The starting design was a 70-residue minibinder directed at ribosomal-protein-alanine N-acetyltransferase from Actinomycetes.

Target sequence, possibly a single domain of the protein: MAGVNHRLRPMRRIDVDPVMALERALFAEDAWSEAMLRDEMSRSSRHYLVAEAVPPEGTARAEEPDGAAAAPIIGYAGLRAVPPEGDVQTIAVARSAWGSGVGTALLTELLAEAARREVTDVFLEVRSDNPRARELYRRFGFVEIGVRRGYYKDADAIVMRRSHPAGSGAAEGSEGVDEDPEKKTR

Starting binder: SRREELNRAIAEFIRRLMEDEGLEPEDAYHRAARRFLPLGVPAQQTLEVLAEIDPEAADPEFARGLPSRA

In silico complex, binder last:
């Protein structure tokens, strides 16, 4: 099946309404509030992206004003980077775009940004009852390190960690107090 | 008690992160929760310790379902 073409870009304030519509549709009772999303977007330690649907070649309205042709938002993601640690705060893909590589593209860019910000360990929480997401994260090198019971309203969270692949930064803890004994999982 | 000993260790760790390293309370919370996760400390216990240190900074959402979803 041919996937939906997409383009990634920074999330902007004009994206809040369409992102919140997806958030409510995808996460229901676990959905963030608009205030929570806006707070995330306002912090310099954060990096938020959207995925826009890109029309097939030859159907674009390149000559028209942008406001009327706002491209549909089909995914979004956010990173928190507090070196040497970071977090995938959220990653979501509209159901209509599943199987199109959007989730992979979003995660790839968050991890690239984490590296640019000198993050050596990226963490995430994923529902224990979401085996597809857990498998995706494993393919990216995340390993399960623990469980947070009751983290979501009706499910536990699996905590996963991805460490810097080169391992050359093993002595980064010159300050010592931040060193995580699980940093060298493998 | 063991709980009291753990809470003192958690508090010391959080204070060090906030006062010595300048981390915001939310960041200090997350790092502490991960540090003490292998010892069986529920995230809510870590949040309670943060609330004792800085009540205005402690947000119940830190411990409940806020982050990572795909």
């Amino acid at each position: 099946m041919a996937g939906v073409n997409h383009r990634l870009r920074p999330m902007r304030r004009i994206d809040v309404d369409p992102v919140m519509a997806l958030e409510r549709a995808l996460f229901a009772e676990d959905a963030w509030s608009e205030a929570m999303l806006r707070d995330e977007m306002s912090r310099s330690s954060r990096h938020y992206l959207v995925a826009e649907a890109v029309p097939p070649e030859g159907t674009a309205r390149a000559e028209e004003p942008d406001g009327a042709a706002a491209a549909p938002i089909i995914g979004y993601a956010g990173l928190r980077a507090v070196p040497p640690e970071g977090d995938v705060q959220t990653i979501a893909v509209a159901r209509s775009a599943w199987g199109s590589g959007v989730g992979t593209a979003l995660l790839t860019e968050l991890l690239a940004e984490a590296a640019r910000r000198e993050v050596t360990d990226v963490f995430l929480e994923v529902r224990s009852d979401n085996p597809r997401a857990r498998e995706l994260y494993r393919r990216f090198g995340f390993v399960e390190i623990g469980v947070r019971r009751g983290y979501y309203k009706d499910a536990d969270a699996i905590v996963m960690r991805r460490s810097h692949p080169a391992g050359s930064g093993a002595a980064e803890g010159s300050e010592g107090v931040d060193e995580d004994p699980e940093k060298k999982t493998r | 008690s063991r709980r009291e000993e753990l809470n003192r260790a958690i508090a010391e760790f959080i204070r060090r992160l906030m006062e010595d390293e300048g981390l915001e309370p939310e960041d200090a919370y997350h790092r502490a929760a991960r540090r003490f996760l292998p010892l069986g400390v529920p995230a809510q216990q870590t949040l309670e310790v943060l609330a004792e240190i800085d009540p205005e900074a402690a947000d119940p959402e830190f411990a409940r379902g806020l982050p990572s979803r795909a």

Every structure and binding outcome described here was predicted by computation, and none was measured.

The binder sat on the target in two places. Along its second helix, Glu26, Asp27 and His30 gathered around target Arg80, Arg31 and Arg34 paired with target Glu85 and Asp87, and Leu37 rested on target Gly146 and Val159. In its C-terminal tail, Pro67 lay against target Tyr151, while Arg69 reached target Glu23, Phe27 and Trp32. Each variant was built from, and compared with, the best design so far, called the parent.

The first variant was R35H/P67R/S68A. Binder Arg35 had no steady partner, Pro67 touched target Tyr151, and the Ser68 backbone hydrogen-bonded to target Tyr152. The modelled interaction was about the same, so the parent stayed. The pose shifted, with Arg67 still against target Tyr151 and Ala68 meeting target Gln89 and Tyr151, while binder Ala70 left target Tyr137.

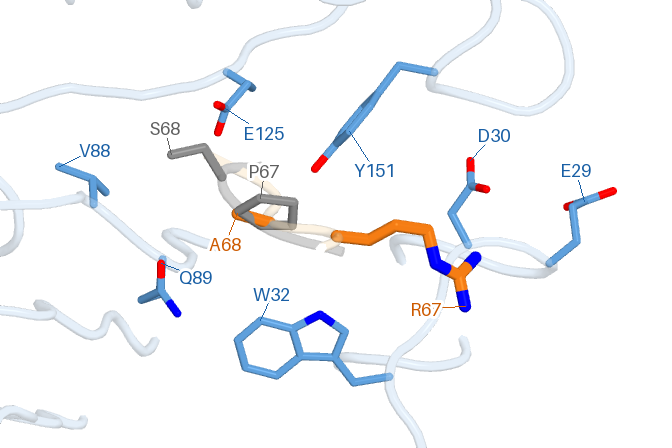
S68A and P67R near target Trp32, Gln89 and Tyr151, with old side chains gray, new ones orange and target residues blue. Dashes in these pictures mark polar contacts in a single prediction; the discussion ignores those that don't recur across predictions.

F13V shrank a residue in the binder's first helix that had no lasting contact with the target. The calculation showed no real preference. Valine made no contact either, and the loss of the salt bridge between binder Glu26 and target Arg46 carried no evident cost.

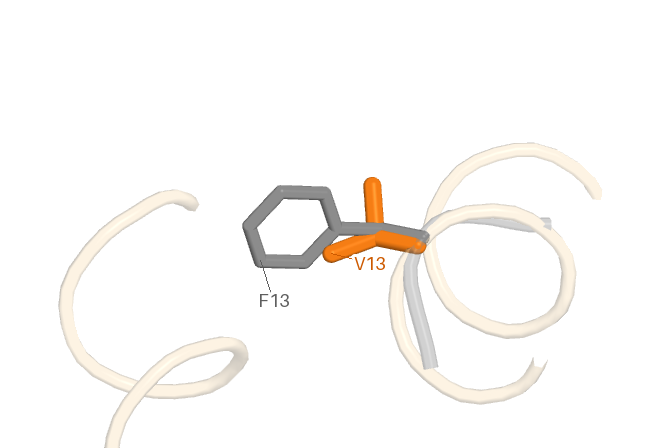
F13V, with the old binder laid onto the new pose and no target residue near enough to draw.

E26T replaced a glutamate that formed salt bridges with target Arg46 and Arg80 but also lay near target Glu40. Predicted binding hardly changed. Threonine had no steady partner, so the lost attraction may have been offset by relief from the neighboring negative charge.

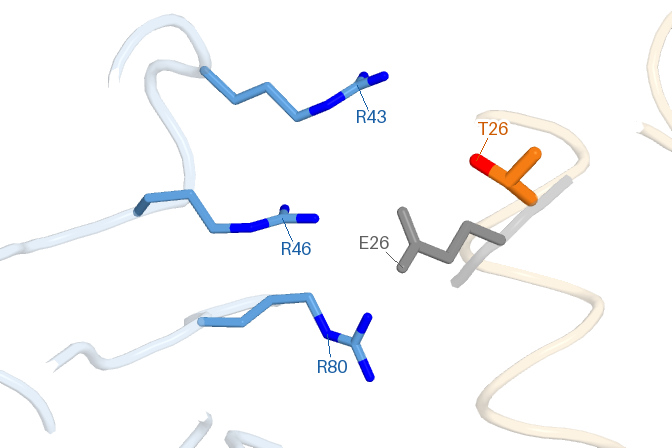
E26T beside target Arg43, Arg46 and Arg80.

P67N exchanged the proline on target Tyr151 for a small polar residue. This variant came out level with the parent. Asn67 stayed against that tyrosine and added hydrogen bonds to its backbone and to target Trp32. Such bonds often replace bonds to water, which may explain why they brought no net gain.

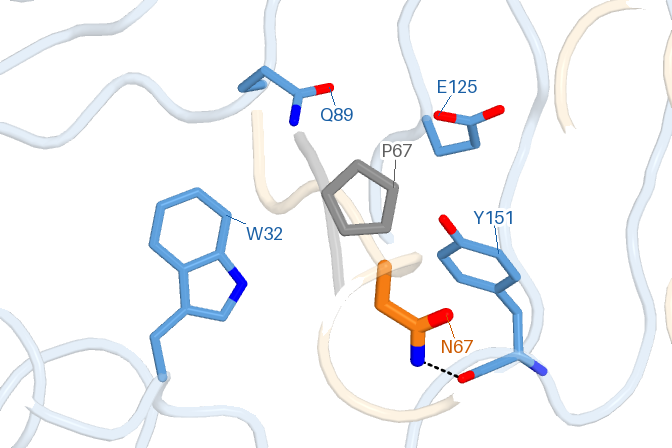
P67N among target Trp32, Gln89, Glu125 and Tyr151.

E26W/R35I/R64W made three charged binder residues hydrophobic. Glu26 had paired with target Arg46 and Arg80, Arg35 had been free, and Arg64 had grazed target Tyr151. The calculation disfavored the combination. No reliable pose emerged, so contacts could not explain the loss, and no single swap could be blamed.

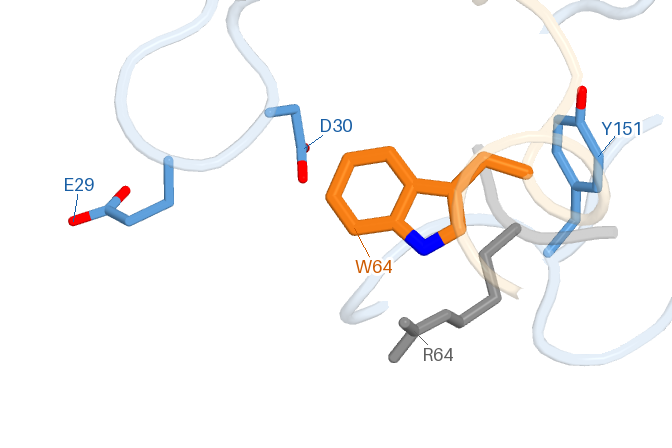
R64W near target Glu29, Asp30 and Tyr151.

In R16M/R34A/A63L, the best-connected old residue was Arg34, which paired with target Asp87 and leaned on target Phe123, close to the like charge of target Arg80. Binder Arg16 had no partner, and Ala63 only brushed target Tyr151. The modelled interaction became far weaker, and the binder could not be placed with confidence. Losing the Arg34 contacts was a plausible cause, though that swap was not tested alone.

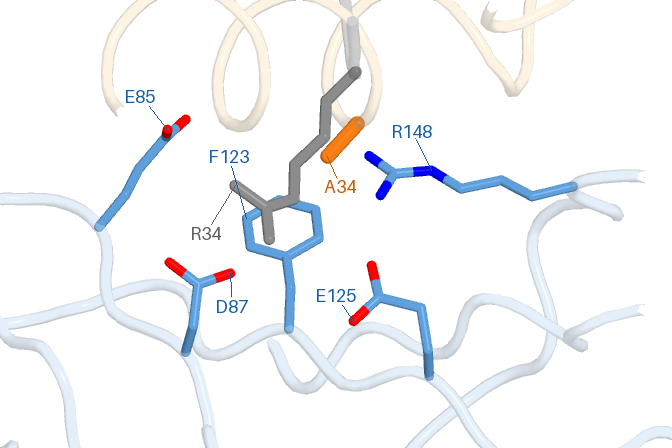
R34A facing target Glu85, Asp87 and Phe123.

P67I put a branched hydrophobic residue in place of the proline on target Tyr151. The modelled interaction grew far stronger, and this variant became the parent. Ile67 lay against both target Tyr151 and Tyr152, its backbone hydrogen-bonded to target Trp32, and binder Leu37 gained target Ile145. Asparagine had made the same backbone bond without benefit, and neither it nor arginine had reached Tyr152, so the nonpolar fit against both rings probably mattered most.

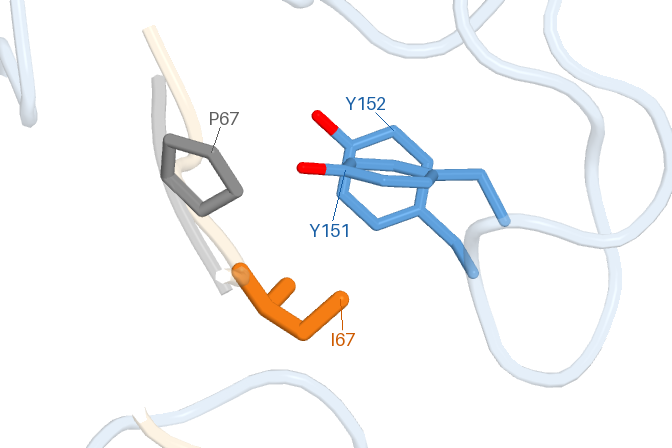
P67I beside target Tyr151 and Tyr152, with the old binder laid onto the new pose.

S68G removed a side chain that now touched target Gln89 and hydrogen-bonded to target Glu125. The prediction was essentially unchanged, and the parent kept its serine. Gly68 retained the backbone bond to target Tyr152, suggesting that the side chain had contributed little.

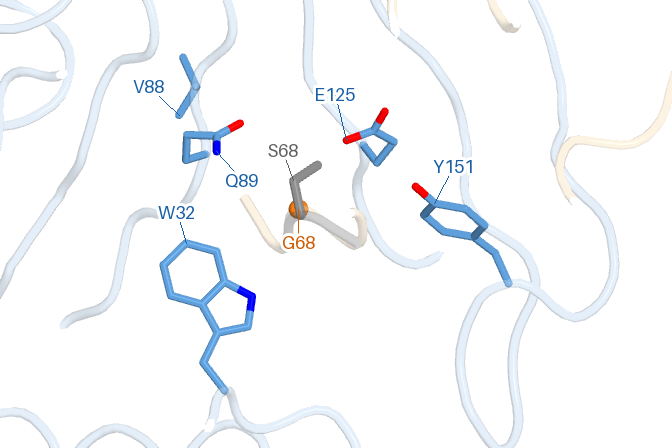
S68G near target Gln89, Glu125 and Tyr151.

L37A trimmed the leucine that covered target Ile145, Gly146 and Val159. It was strongly disfavored by the calculation. Alanine left that patch and touched target Arg148 instead, while binder Glu26 lost its bridge to target Arg46. This single swap pointed to leucine as a hydrophobic anchor that a methyl group was too short to replace.

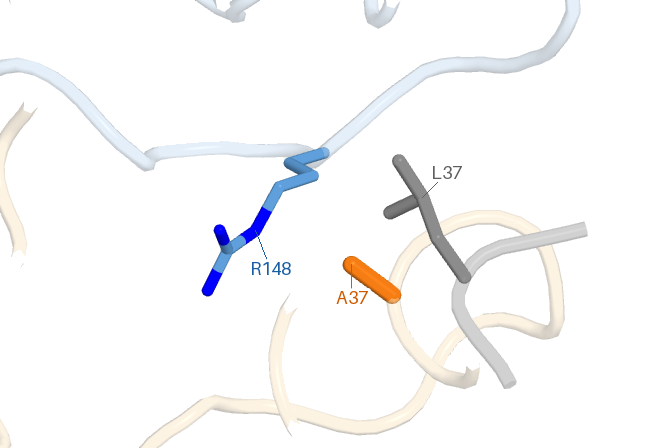
L37A beside target Arg148, with the old binder laid onto the new pose.

L37Y/S68I/R69H changed the same leucine along with two tail residues. Binder Ser68 had contacted target Gln89, Glu125 and Tyr152, while Arg69 had paired with target Glu23 amid target Phe27, Trp32 and Tyr152. The result was a far weaker modelled interaction. In a shifted pose, Tyr37 had no steady contact, and the tail had moved to target Ile145 and Gly146. Both gripping regions seemed disrupted, although the swaps' separate shares were unknown.

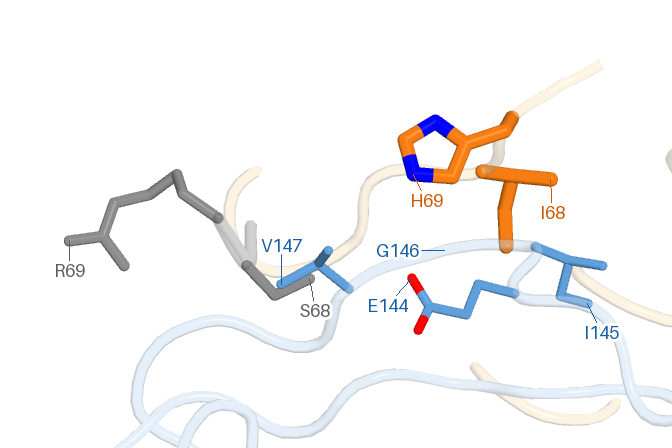
R69H and S68I near target Ile145 and Gly146, with the old binder laid onto the new pose.

R34H replaced the arginine that, in this parent, bridged target Glu85 and Asp87 and rested on target Phe123. The calculation favored the swap, and it was carried forward with P67I. His34 kept the Phe123 contact and hydrogen-bonded to target Asp87 and Arg148, although binder His30 lost its hydrogen bond to target Arg80. A mostly neutral ring that can donate and accept hydrogen bonds may have suited this mixed-charge surface better than arginine. The alanine tried earlier could offer no such side-chain bonds.

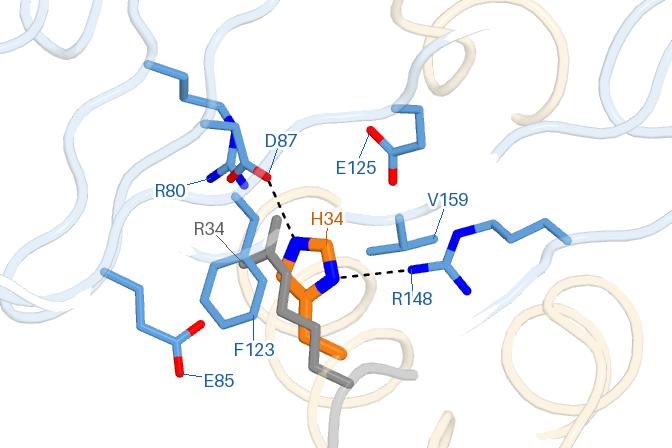
R34H among target Asp87, Phe123 and Arg148.

E12A/D54Y/S68G combined swaps at two binder positions lacking steady contacts with removal of the serine that met target Gln89, Glu125, Tyr151 and Tyr152. The modelled interaction got stronger, and all three swaps joined the parent. Gly68 kept only its backbone bond to target Tyr152, and Ala12 and Tyr54 found no partners. Elsewhere, binder Asp27 gained a bridge to target Arg46, and binder Ala43 met target Tyr151. S68G alone had been neutral in an earlier parent, and the contacts did not reveal which swap helped.

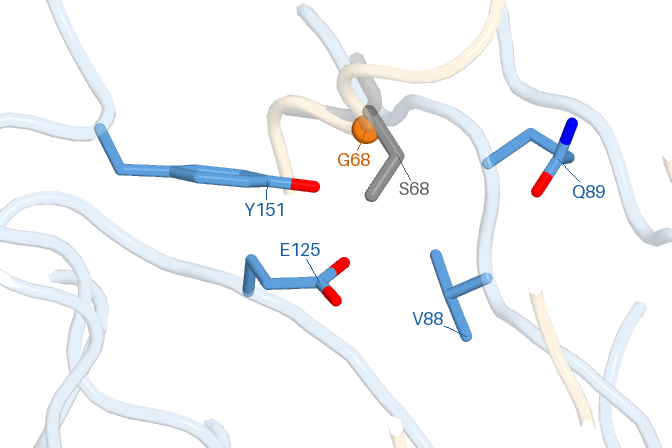
S68G beside target Val88, Gln89, Glu125 and Tyr151.

P42S/Q45R/T46V altered the binder's third helix and the loop before it, at positions with no steady hold on the target. The calculation rated it about equal to the parent. The new residues also stayed clear of the target, which probably explained the tolerance.

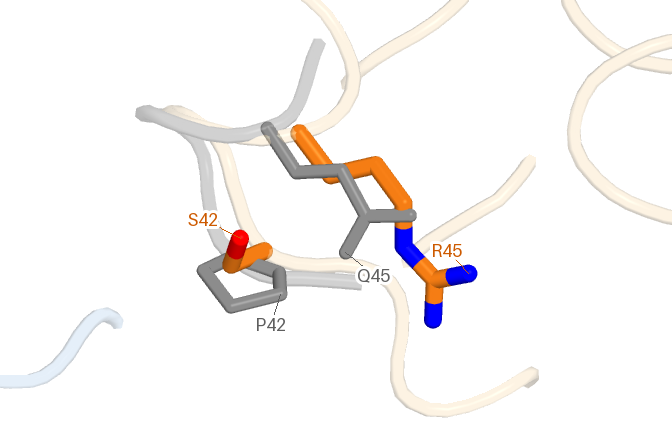
P42S and Q45R, with no target residue close enough to draw.

H30Q/G65R/A70I involved both gripping regions. Binder His30 had rested on target Arg80, and Gly65 had skimmed target Trp32 and Met36. Binder Ala70 had nestled against target Leu124 and Tyr137, with a backbone bond to target Glu125. The modelled interaction weakened sharply. The pose shifted, Gln30 made only glancing contacts, and Arg65 paired with target Asp39 but approached target Arg43. Ile70 moved to target Tyr151, perhaps because it was too large for the alanine's site, though any of the swaps could have contributed.

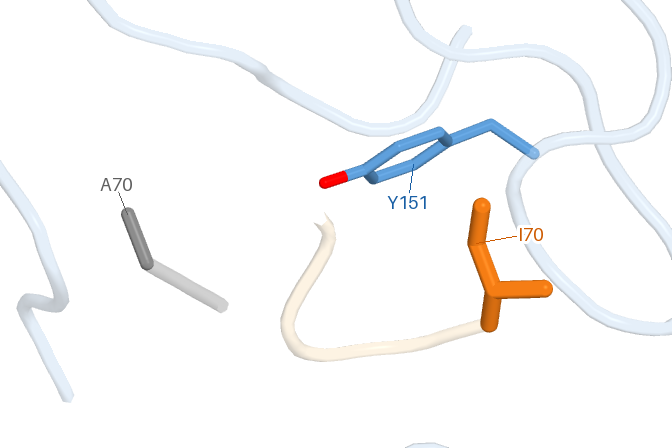
A70I beside target Tyr151, with the old binder laid onto the new pose.

L66E placed a charge where the parent's leucine only brushed target Tyr151. The calculation heavily disfavored it. Glu66 made faint contact with target Met36 and Arg80, while binder Asp27 lost target Arg46 and binder His34 traded target Arg148 for Glu85. The leucine's sparse contacts did not explain so large a loss. It may have helped position the tail, or glutamate may have been costly to shield from water there.

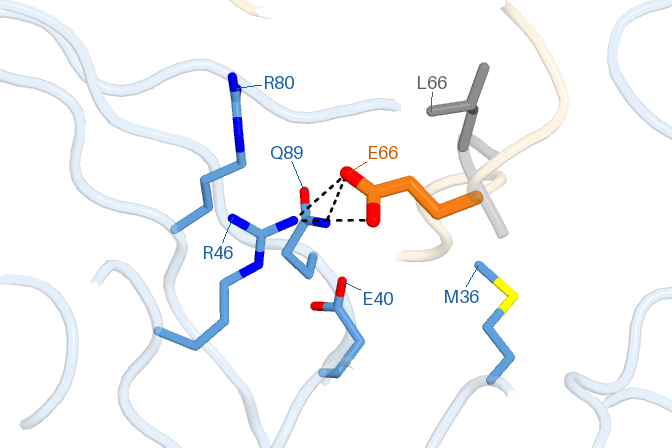
L66E near target Met36, Glu40 and Arg80.

D27T/I67W/R69N changed three well-connected binder residues. Asp27 had bridged target Arg46 and Arg80, Ile67 had spanned target Tyr151 and Tyr152, and Arg69 had held target Glu23 and the nearby aromatic rings. The modelled interaction was much weaker. Thr27 hydrogen-bonded to target Arg80 but could form no salt bridge, and Trp67 lost target Tyr152. Asn69 kept the backbone bonds but lost target Glu23, Trp32 and Tyr152. Backbone pairing apparently could not make up for these combined side-chain losses.

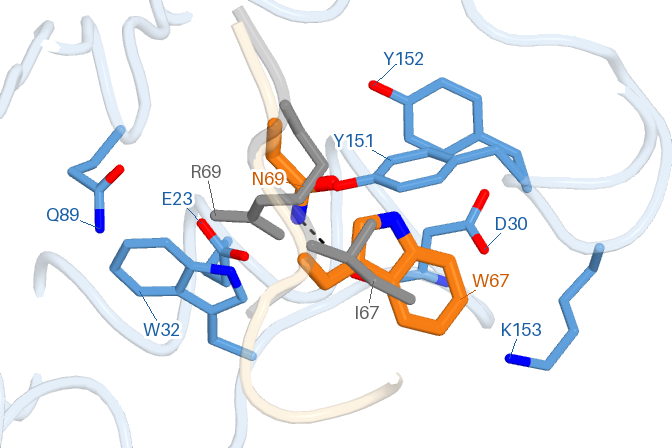
R69N and I67W among target Glu23, Trp32, Tyr151 and Tyr152.

A43Y enlarged a third-helix alanine that touched target Tyr151. Predicted binding stayed about the same, and the swap was not kept. Tyr43 reached target Arg148 as well as Tyr151, so there seemed to be room for a ring but little reward for it.

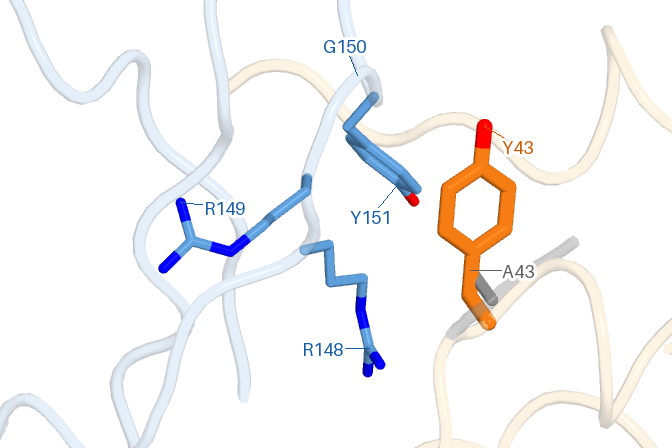
A43Y beside target Arg148 and Tyr151.

The best design carried E12A/R34H/D54Y/P67I/S68G, and its modelled interaction was far stronger than that of the starting design, with a confidently predicted interface.

Final binder: SRREELNRAIAAFIRRLMEDEGLEPEDAYHRAAHRFLPLGVPAQQTLEVLAEIYPEAADPEFARGLIGRA

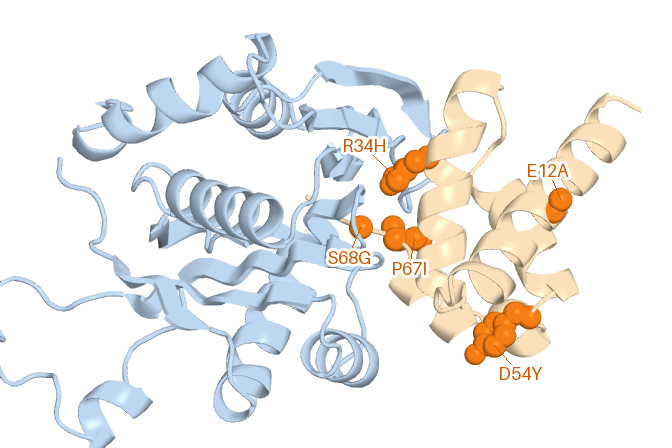
The final complex, with the target pale blue, the binder pale orange and side chains that differ from the start as orange spheres.

Against this target, the predictions favored a binder that gripped with both its second helix and its tail. Single swaps gave the clearest evidence: isoleucine at binder position 67 against target Tyr151 and Tyr152, leucine at 37 over target Ile145 and Val159, histidine at 34 between target Asp87 and Arg148, and leucine over glutamate at 66. Combined swaps suggested, less firmly, keeping binder Arg69 for target Glu23 and its aromatic neighbors, binder Asp27 and His30 at target Arg80, and a small residue at 70.

Binder positions 13, 26, 42, 43, 45, 46 and 68 each tolerated at least one change, and extra hydrogen bonds or bulk did not by themselves improve predicted binding. The calculation argued against shortening the anchor at 37, putting an acid at 66, and combining swaps that stripped the tail of its charge pair and aromatic contacts.